Editing an antibody Fv against excinuclease ABC subunit C

The target is bacterial excinuclease ABC subunit C, possibly a single domain of it: MFFYTYVLLSLKDKRMYTGYTSDLDLRIIQHNKGNVVSTKDRRPLKLIYYEACLSQSSALKREKYLKTTYGKRYLKNRINFEEIITQGKGSC

The starting Fv, with its heavy chain (HC) and light chain (LC) each numbered sequentially: VH: QVQLVQSGAEVKKPGASVKVSCKAFGYTFTSYAIHWVRQAPGQGLEWVGWIYPGRDFTKYAQKFQGRVTMTRDTSISTAYMELSRLRSDDTAVYYCARGDYPYYDGGIAVWGQGTMVTVSS VL: DIQMTQSPSSVSASVGDRVTIACRASQDIDIFLNWYQQRPGKAPQLLIYAASNLRSGVPSRFSGSGSGTDFTLTINSLQPEDFATYYCQQDYNWYVTFGGGTKLEIK

Structure prediction before any mutation:
Amino acid sequence: MFFYTYVLLSLKDKRMYTGYTSDLDLRIIQHNKGNVVSTKDRRPLKLIYYEACLSQSSALKREKYLKTTYGKRYLKNRINFEEIITQGKGSC
Amino acid sequence: QVQLVQSGAEVKKPGASVKVSCKAFGYTFTSYAIHWVRQAPGQGLEWVGWIYPGRDFTKYAQKFQGRVTMTRDTSISTAYMELSRLRSDDTAVYYCARGDYPYYDGGIAVWGQGTMVTVSS
Amino acid sequence: DIQMTQSPSSVSASVGDRVTIACRASQDIDIFLNWYQQRPGKAPQLLIYAASNLRSGVPSRFSGSGSGTDFTLTINSLQPEDFATYYCQQDYNWYVTFGGGTKLEIK
């Protein structure tokens, strides 16, 4: 069974949200339907990055790292946010 | 490219059921919700419900609870809407439609061509 | 249920006019309101999502504004192709509702 560390981009405030889940698809739907208090007022949220591994503790540890300044810098260097914000309107 | 293709027109008697199909092309079927929206002749748009095909997860408008079932077959990228105990006021064009973004809608952007369902005695 | 009330139900206008269409929600829906154009015999087309965001390929003469309960679609300098029916729609939670529509007719 895979465990997921994931990153959402708020299209409202243009800031990231990092989380952990064992069910990625369901969790993203819950975020966007207003069932997650911490992101309800930040919707809509776009999945922009995830990692999957077979270790729950490793996924939780990775979540903690990606929430740090260093982890956020890693994500900003890896992900083209402008492209993601404009991409996907009528495509993937 | 991205498109939704629906089954053909149906003529039904009151009390019968109808099942409309919606085949998806050009995208990852399991990542986007499919909405069903109907429009009676000369009337406005009415939301029937949605299915999230990746999870077989559904929500229906209160008006249709107990009469509608939305299903899917992920192996052929096809969504279905079945409406039972049909009445004459169920006569409408039924659309399937998809949001612009995976895992949330961003508005309902991709529409099928519509399926006319006529219910008459 | 979140009810969406559109006004007016119809409007007559000339090419070049500015038109505004109102949509009111029965409760606070933040910015979760979308606008659609439907030409006769065609499926609806998305114009604006999240109250004010113009969908790619939609002409800049279309704009949306509002948040909470009161929303407006504005069409500047009407073109012949803009004569259609317009719908608002909320997607605040699990359940979707449409407004009753506004028919824009040529004078």

All structures and changes in binding described here are computed predictions, not measurements.

Round 1. What do HC R55E and LC Y49W do to the starting design, the first baseline?

Prediction: The variant is expected to be a weaker binder and is dropped. In the baseline, HC Arg55 in CDR-H2 forms a salt bridge with target Asp23 and lies against Asp25, while LC framework Tyr49 meets target Lys89. The variant cannot be placed reliably. Glutamate may be repelled by the aspartates, though the tryptophan could also contribute.

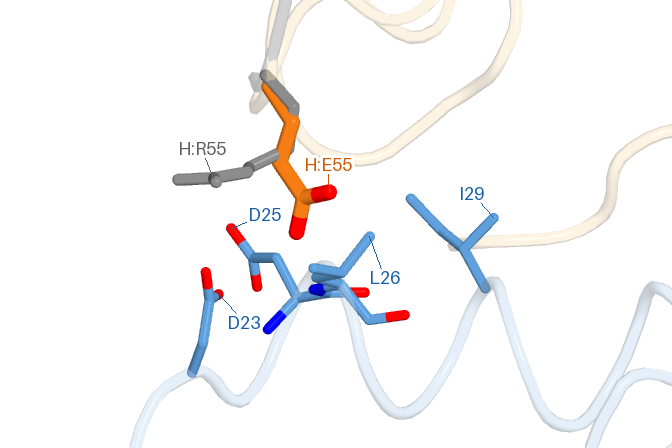
HC R55E is overlaid on the earlier pose near target Asp23 and Asp25, with the old side chain gray, the new one orange and target residues blue. Only one of the repeated predictions is pictured each time, with dashes for its possible hydrogen bonds; the discussion ignores those that don't recur across predictions.

Round 2. How does LC Y92S, in CDR-L3, compare with the baseline?

Prediction: It comes out about even and is not kept. LC Tyr92 hydrogen-bonds to target Arg43 through its own backbone, and serine does the same. A main-chain bond needs no ring, which probably explains the tolerance.

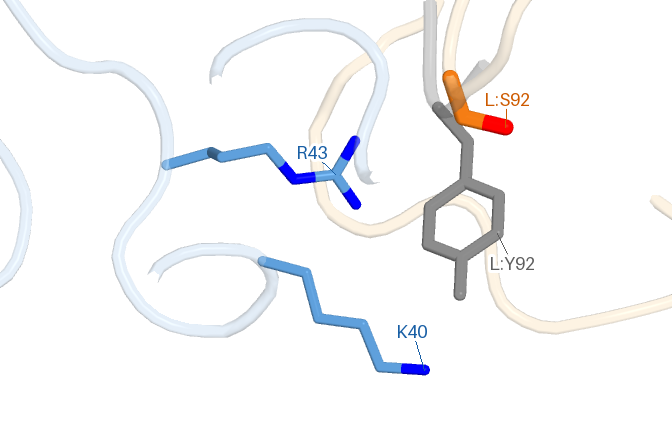
LC Y92S is shown beside target Lys40 and Arg43.

Round 3. What follows from HC Y101R and HC Y104F, both in CDR-H3?

Prediction: Expected binding hardly changes, so the baseline stands. HC Tyr101 lies against target Lys46, Gly88 and Lys89; arginine keeps only Lys89, bringing like charges together. HC Tyr104 spans target Asn32, Pro44, Leu45 and Lys46, whereas phenylalanine retains just Pro44. Despite small gains elsewhere, the contacts do not clearly explain why these losses are tolerated.

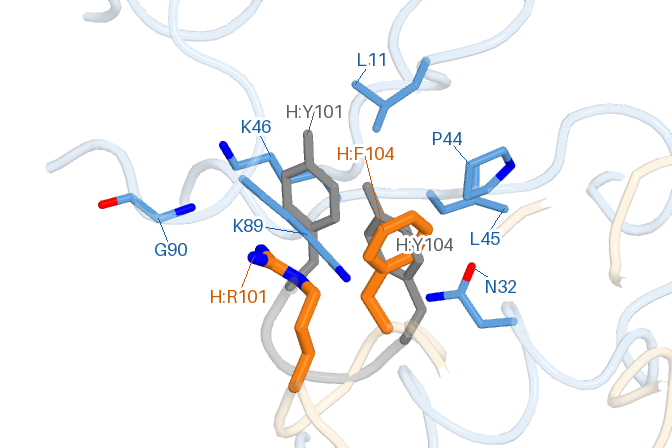
HC Y101R and Y104F appear with target Asn32, Pro44, Lys46 and Lys89.

Round 4. How does the design fare with HC D100K and HC Y103S?

Prediction: It draws level with the baseline, and neither edit is retained. HC Asp100 contacts target Lys89 and bonds to the Gly90 backbone, but lysine only grazes target Ser91 and Cys92. HC Tyr103 hydrogen-bonds to target Asp25 and covers Ile28 and Leu47; serine reaches only Ile28. The pose shifts, and a new salt bridge from HC Asp105 to target Lys33 may help compensate.

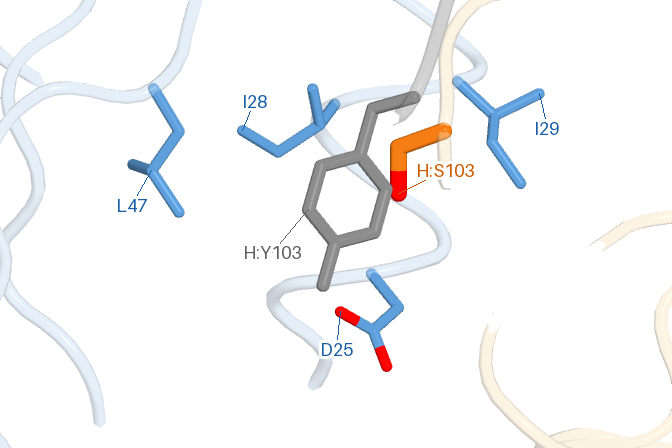
HC Y103S is drawn with target Asp25, Ile28 and Leu47.

Round 5. What is the effect of HC D100E with LC Y92F?

Prediction: Modelled binding is much the same, leaving the baseline in place. Glutamate at HC 100 loses the aspartate's contacts with target Lys89 and Gly90 and finds no lasting partner. LC Phe92 preserves the backbone bond to target Arg43 and also leans against that residue. Together with round 4, this suggests HC Asp100 is dispensable.

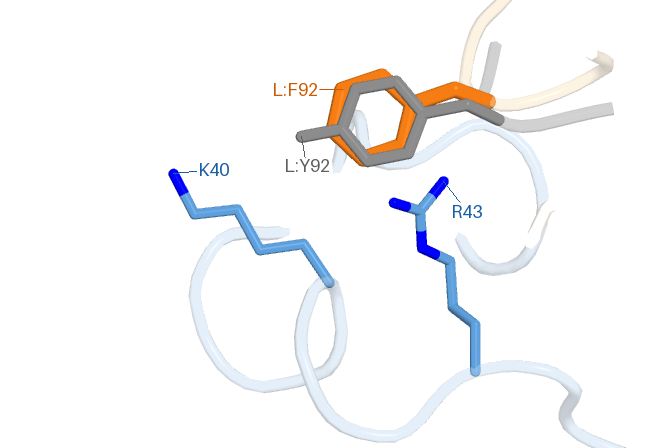
LC Y92F sits beside target Lys40 and Arg43.

Round 6. Where do HC Y52N and HC Y101I leave the design?

Prediction: It comes out far behind in the prediction, and both edits are discarded. In the baseline, HC Tyr52 rests on target Ile29, and HC Tyr101 on target Lys46, Gly88 and Lys89. No dependable pose emerges for the variant. Losing both broad rings may remove too much contact surface, but their effects cannot be separated.

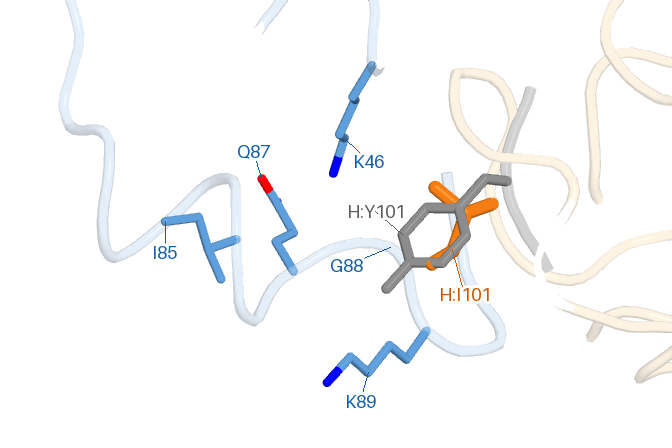
HC Y101I is laid onto the earlier pose near target Lys46, Gly88 and Lys89.

Round 7. What happens with HC A109T and LC F32L?

Prediction: This variant is expected to be a much stronger binder and becomes the baseline. Neither residue at HC 109, in CDR-H3, makes steady contact with the target. In CDR-L1, LC Leu32 meets target Arg43 and Pro44 as phenylalanine does, but LC Ile31 now reaches target Lys12 and LC Ala50 reaches target Pro44, while HC Trp50 leaves target Lys33. The smaller leucine may let its neighbours settle closer, although neither edit is tested alone.

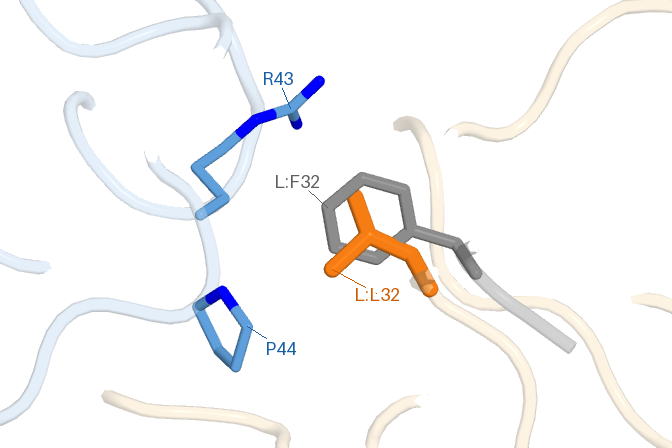
LC F32L is shown with target Arg43 and Pro44.

Round 8. How does this baseline respond to LC L32W and LC Y49R?

Prediction: Predicted binding weakens sharply, so the pair is dropped. LC Leu32 sits against target Arg43 and Pro44, and LC Tyr49 now bonds to the backbone of target Gly88 and Lys89. The variant's own contacts are too uncertain to read. Tryptophan might crowd the proline, arginine might be repelled by the lysine, or both.

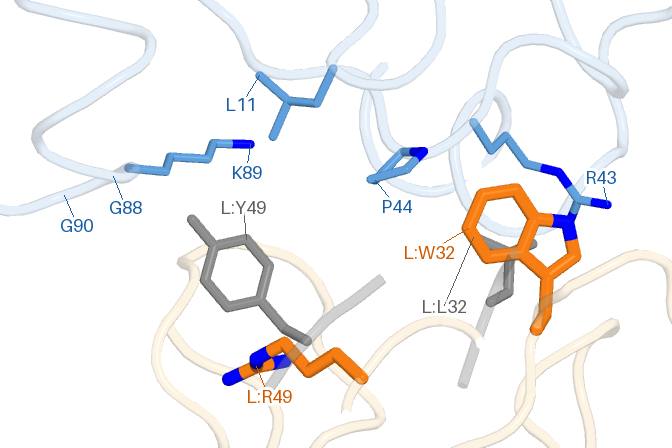
LC L32W and Y49R appear with target Arg43, Pro44, Gly88 and Lys89.

Round 9. What does LC L32Y do on its own?

Prediction: It falls far behind in the prediction, and leucine stays. Tyrosine still touches target Arg43 and adds hydrogen bonds to the backbone of Lys40 and Arg43, yet both it and LC Ala50 lose target Pro44. A close nonpolar fit around that proline seems to be worth more than the added bonds.

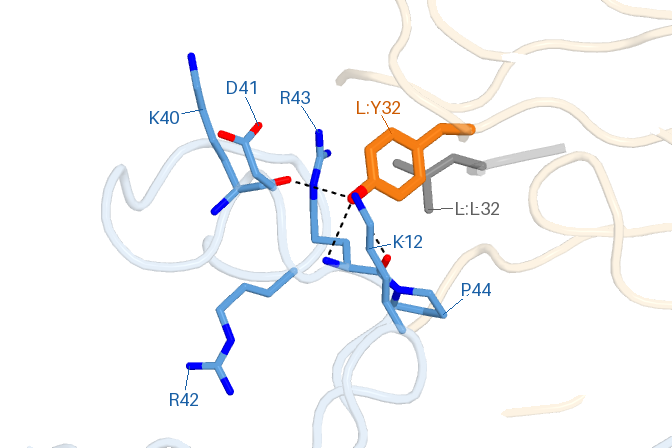
LC L32Y is drawn among target Lys40, Arg43 and Pro44.

Round 10. Does LC Y49A change anything?

Prediction: The result is roughly a tie, and the baseline keeps tyrosine. Alanine gives up the bonds to the backbone of target Gly88 and Lys89, along with all steady contact. Those interactions apparently add little, which casts suspicion on LC Trp32 in round 8 without clearing LC Arg49.

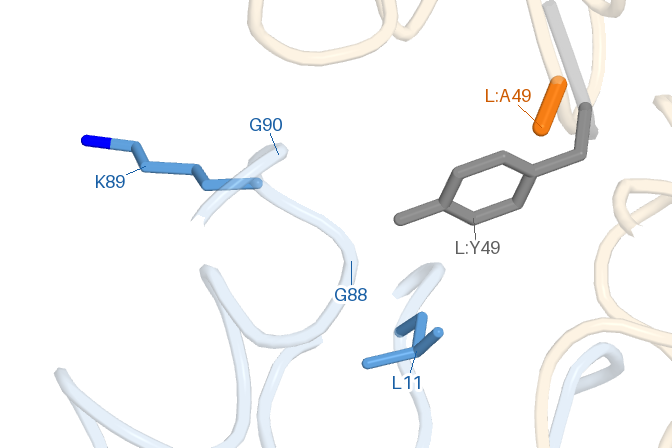
LC Y49A is shown near target Gly88 and Lys89.

Round 11. What comes of LC Y92A?

Prediction: Expected binding holds steady, and the edit is not adopted. The pose shifts and the tyrosine's packing against target Arg43 disappears, but alanine maintains the backbone bond to that residue. As with serine and phenylalanine, the main chain appears to do the work.

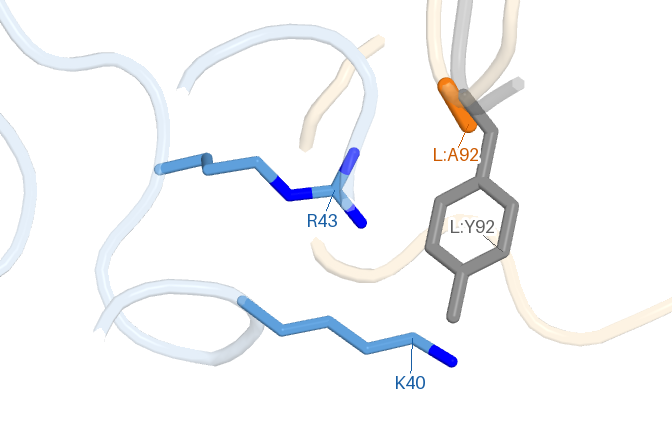
LC Y92A appears beside target Lys40 and Arg43.

Round 12. How does LC D30Y, in CDR-L1, turn out?

Prediction: A much weaker binder is expected, so aspartate remains. LC Asp30 forms a salt bridge with target Lys12 while sitting near the like charge of target Asp41. Tyrosine removes that repulsion and both touches and hydrogen-bonds to Asp41, but forfeits the bridge. The charge pair probably outweighs these gains, though added bulk may matter too.

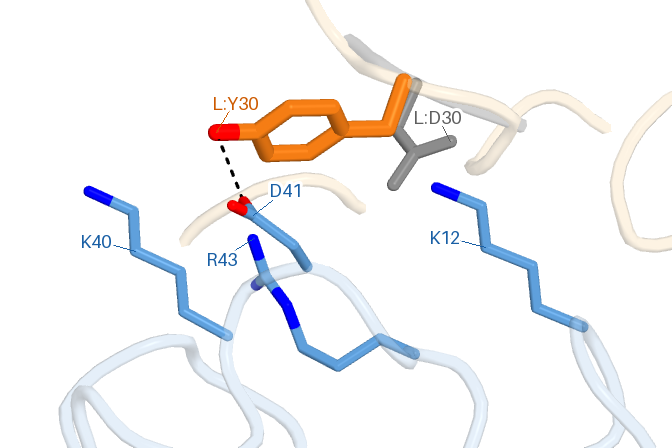
LC D30Y is drawn with target Lys12 and Asp41.

Round 13. What results from LC L32D together with LC Y49N?

Prediction: The variant trails far behind in the prediction and is set aside. It has no trustworthy pose to compare with the baseline, where LC Leu32 meets target Arg43 and Pro44 and LC Tyr49 meets target Gly88 and Lys89. Since alanine is tolerated at LC 49, the aspartate is the likelier cause: a carboxylate is a poor partner for proline's nonpolar ring, even with an arginine nearby.

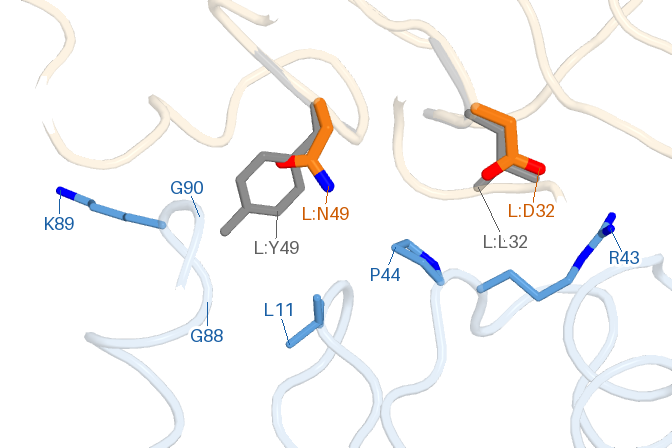
LC L32D and Y49N are overlaid on the earlier pose by target Arg43, Pro44, Gly88 and Lys89.

Round 14. What does HC P102I do in CDR-H3?

Prediction: It comes out ahead in the prediction and is carried into the baseline. Proline has no steady target contact, whereas isoleucine nestles against target Asp25, Ile28 and Leu47 and forms a backbone-to-backbone hydrogen bond with Leu47. The pose shifts: HC Tyr101 leaves target Lys46 to bond with Asn32 and Lys33, and HC Tyr103 moves off target Asp25. The gain plausibly reflects both a branched nonpolar side chain and a freer backbone with the amide hydrogen that proline lacks.

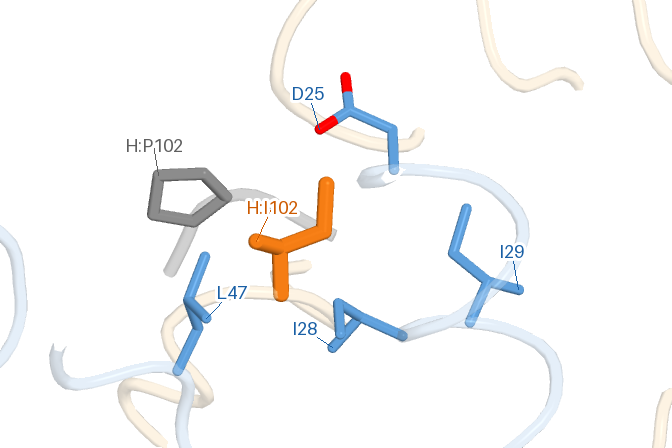
HC P102I is shown with target Asp25, Ile28 and Leu47, the old binder laid onto the new pose.

Round 15. How do HC T109Q and LC Y92S compare with this baseline?

Prediction: They finish about level, and neither is kept. Glutamine at HC 109, like threonine, has no steady partner on the target. LC Ser92 loses the tyrosine's packing against target Arg43 but retains the backbone bond, in line with earlier edits there.

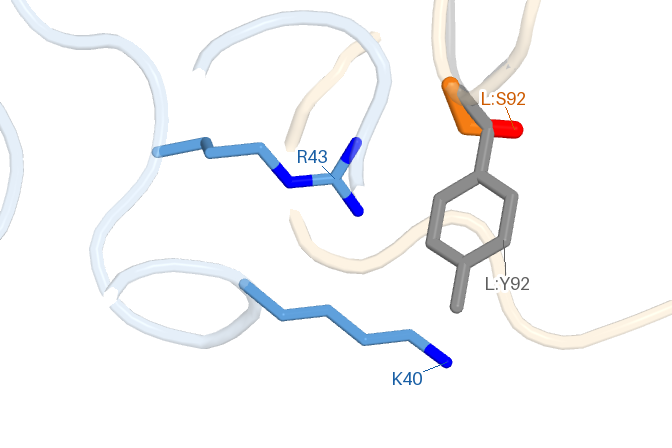
LC Y92S is drawn next to target Lys40 and Arg43.

Round 16. What is the outcome of HC Y101F with HC D105N?

Prediction: Computed binding is essentially unchanged, so the baseline stands. Without the hydroxyl, HC Phe101 loses its hydrogen bond to target Lys33, but it still lies against that lysine, keeps its backbone bond to target Asn32 and reaches Ile29. HC Asp105 only brushes target Gly88 and Lys89, while asparagine hydrogen-bonds to target Lys46. These changes may offset each other or simply be minor.

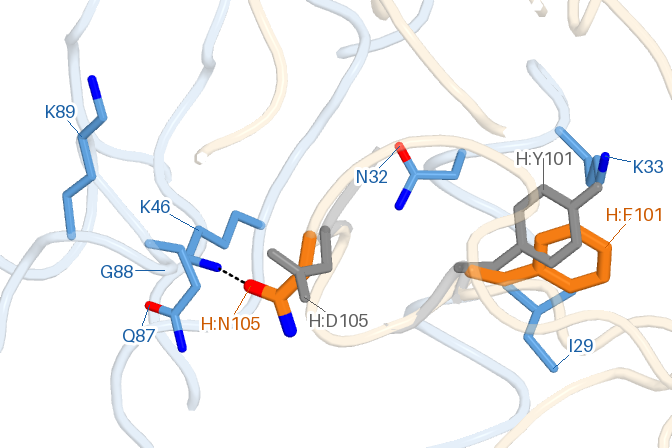
HC Y101F and D105N appear with target Ile29, Asn32, Lys33 and Lys46.

Round 17. Where does HC D105T alone leave the design?

Prediction: It is on a par with the baseline and is not retained. The aspartate's glancing contact with target Gly88 and Lys89 becomes a similarly faint one between threonine and target Lys46. In this pose, the position seems peripheral and its charge unnecessary.

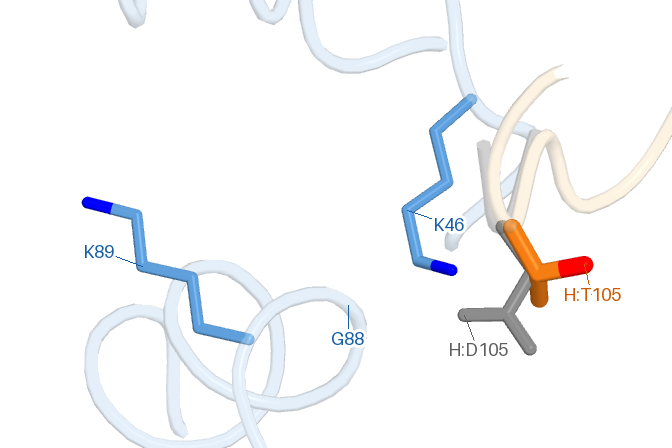
HC D105T is shown near target Lys46, Gly88 and Lys89.

Round 18. What happens with HC Y104D?

Prediction: The variant is expected to be a weaker binder, and tyrosine stays. HC Tyr104 lies against target Pro44 and Lys46, while aspartate holds no lasting contact, even with the lysine. Given that phenylalanine is tolerated in the paired edit of round 3, the ring is probably what counts.

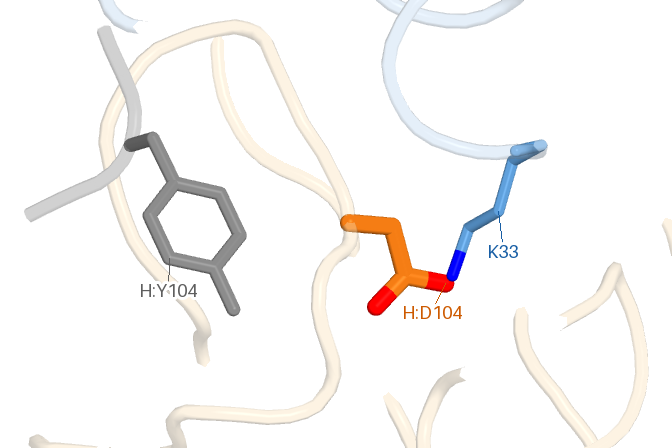
HC Y104D is drawn with target Lys33, the old binder laid onto the new pose.

The best design overall comes from round 14 and carries HC P102I, HC A109T and LC F32L. It is expected to be a much stronger binder than the starting Fv, and its interface is modelled with confidence.

Its sequence is: VH: QVQLVQSGAEVKKPGASVKVSCKAFGYTFTSYAIHWVRQAPGQGLEWVGWIYPGRDFTKYAQKFQGRVTMTRDTSISTAYMELSRLRSDDTAVYYCARGDYIYYDGGITVWGQGTMVTVSS VL: DIQMTQSPSSVSASVGDRVTIACRASQDIDILLNWYQQRPGKAPQLLIYAASNLRSGVPSRFSGSGSGTDFTLTINSLQPEDFATYYCQQDYNWYVTFGGGTKLEIK

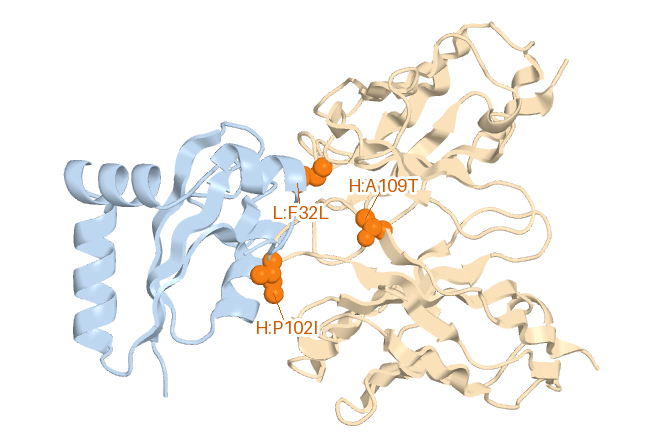
The whole final complex is shown with the target pale blue, the binder pale orange and the side chains that differ from the start as orange spheres.

Against this target, the predictions favor well-fitted nonpolar side chains on two patches. Target Ile28 and Leu47 suit a branched aliphatic residue at HC 102, whose backbone can also pair with Leu47. Target Pro44 suits a compact leucine at LC 32 and an aromatic ring at HC 104, with LC Ile31 and Ala50 alongside.

Around these patches, the predictions favor complementary charges: LC Asp30 facing target Lys12 and, less certainly, HC Arg55 facing target Asp23. The final model also pairs LC Asp91 with target Lys33 and spreads HC Trp50, Tyr52 and Tyr101 and LC Trp94 along the target from Asp25 to Asn35, though their separate contributions are untested. LC 92 bonds through its backbone and accepts small or aromatic side chains, while HC 105 accepts neutral polar ones.

The predictions disfavor tyrosine at LC 30 or LC 32 and aspartate at HC 104. Paired edits also argue against tryptophan or aspartate at LC 32, glutamate at HC 55, and removing the rings at HC 52 and HC 101 together. An added hydrogen bond is not expected to make up for losing the fit at target Pro44 or the salt bridge to target Lys12.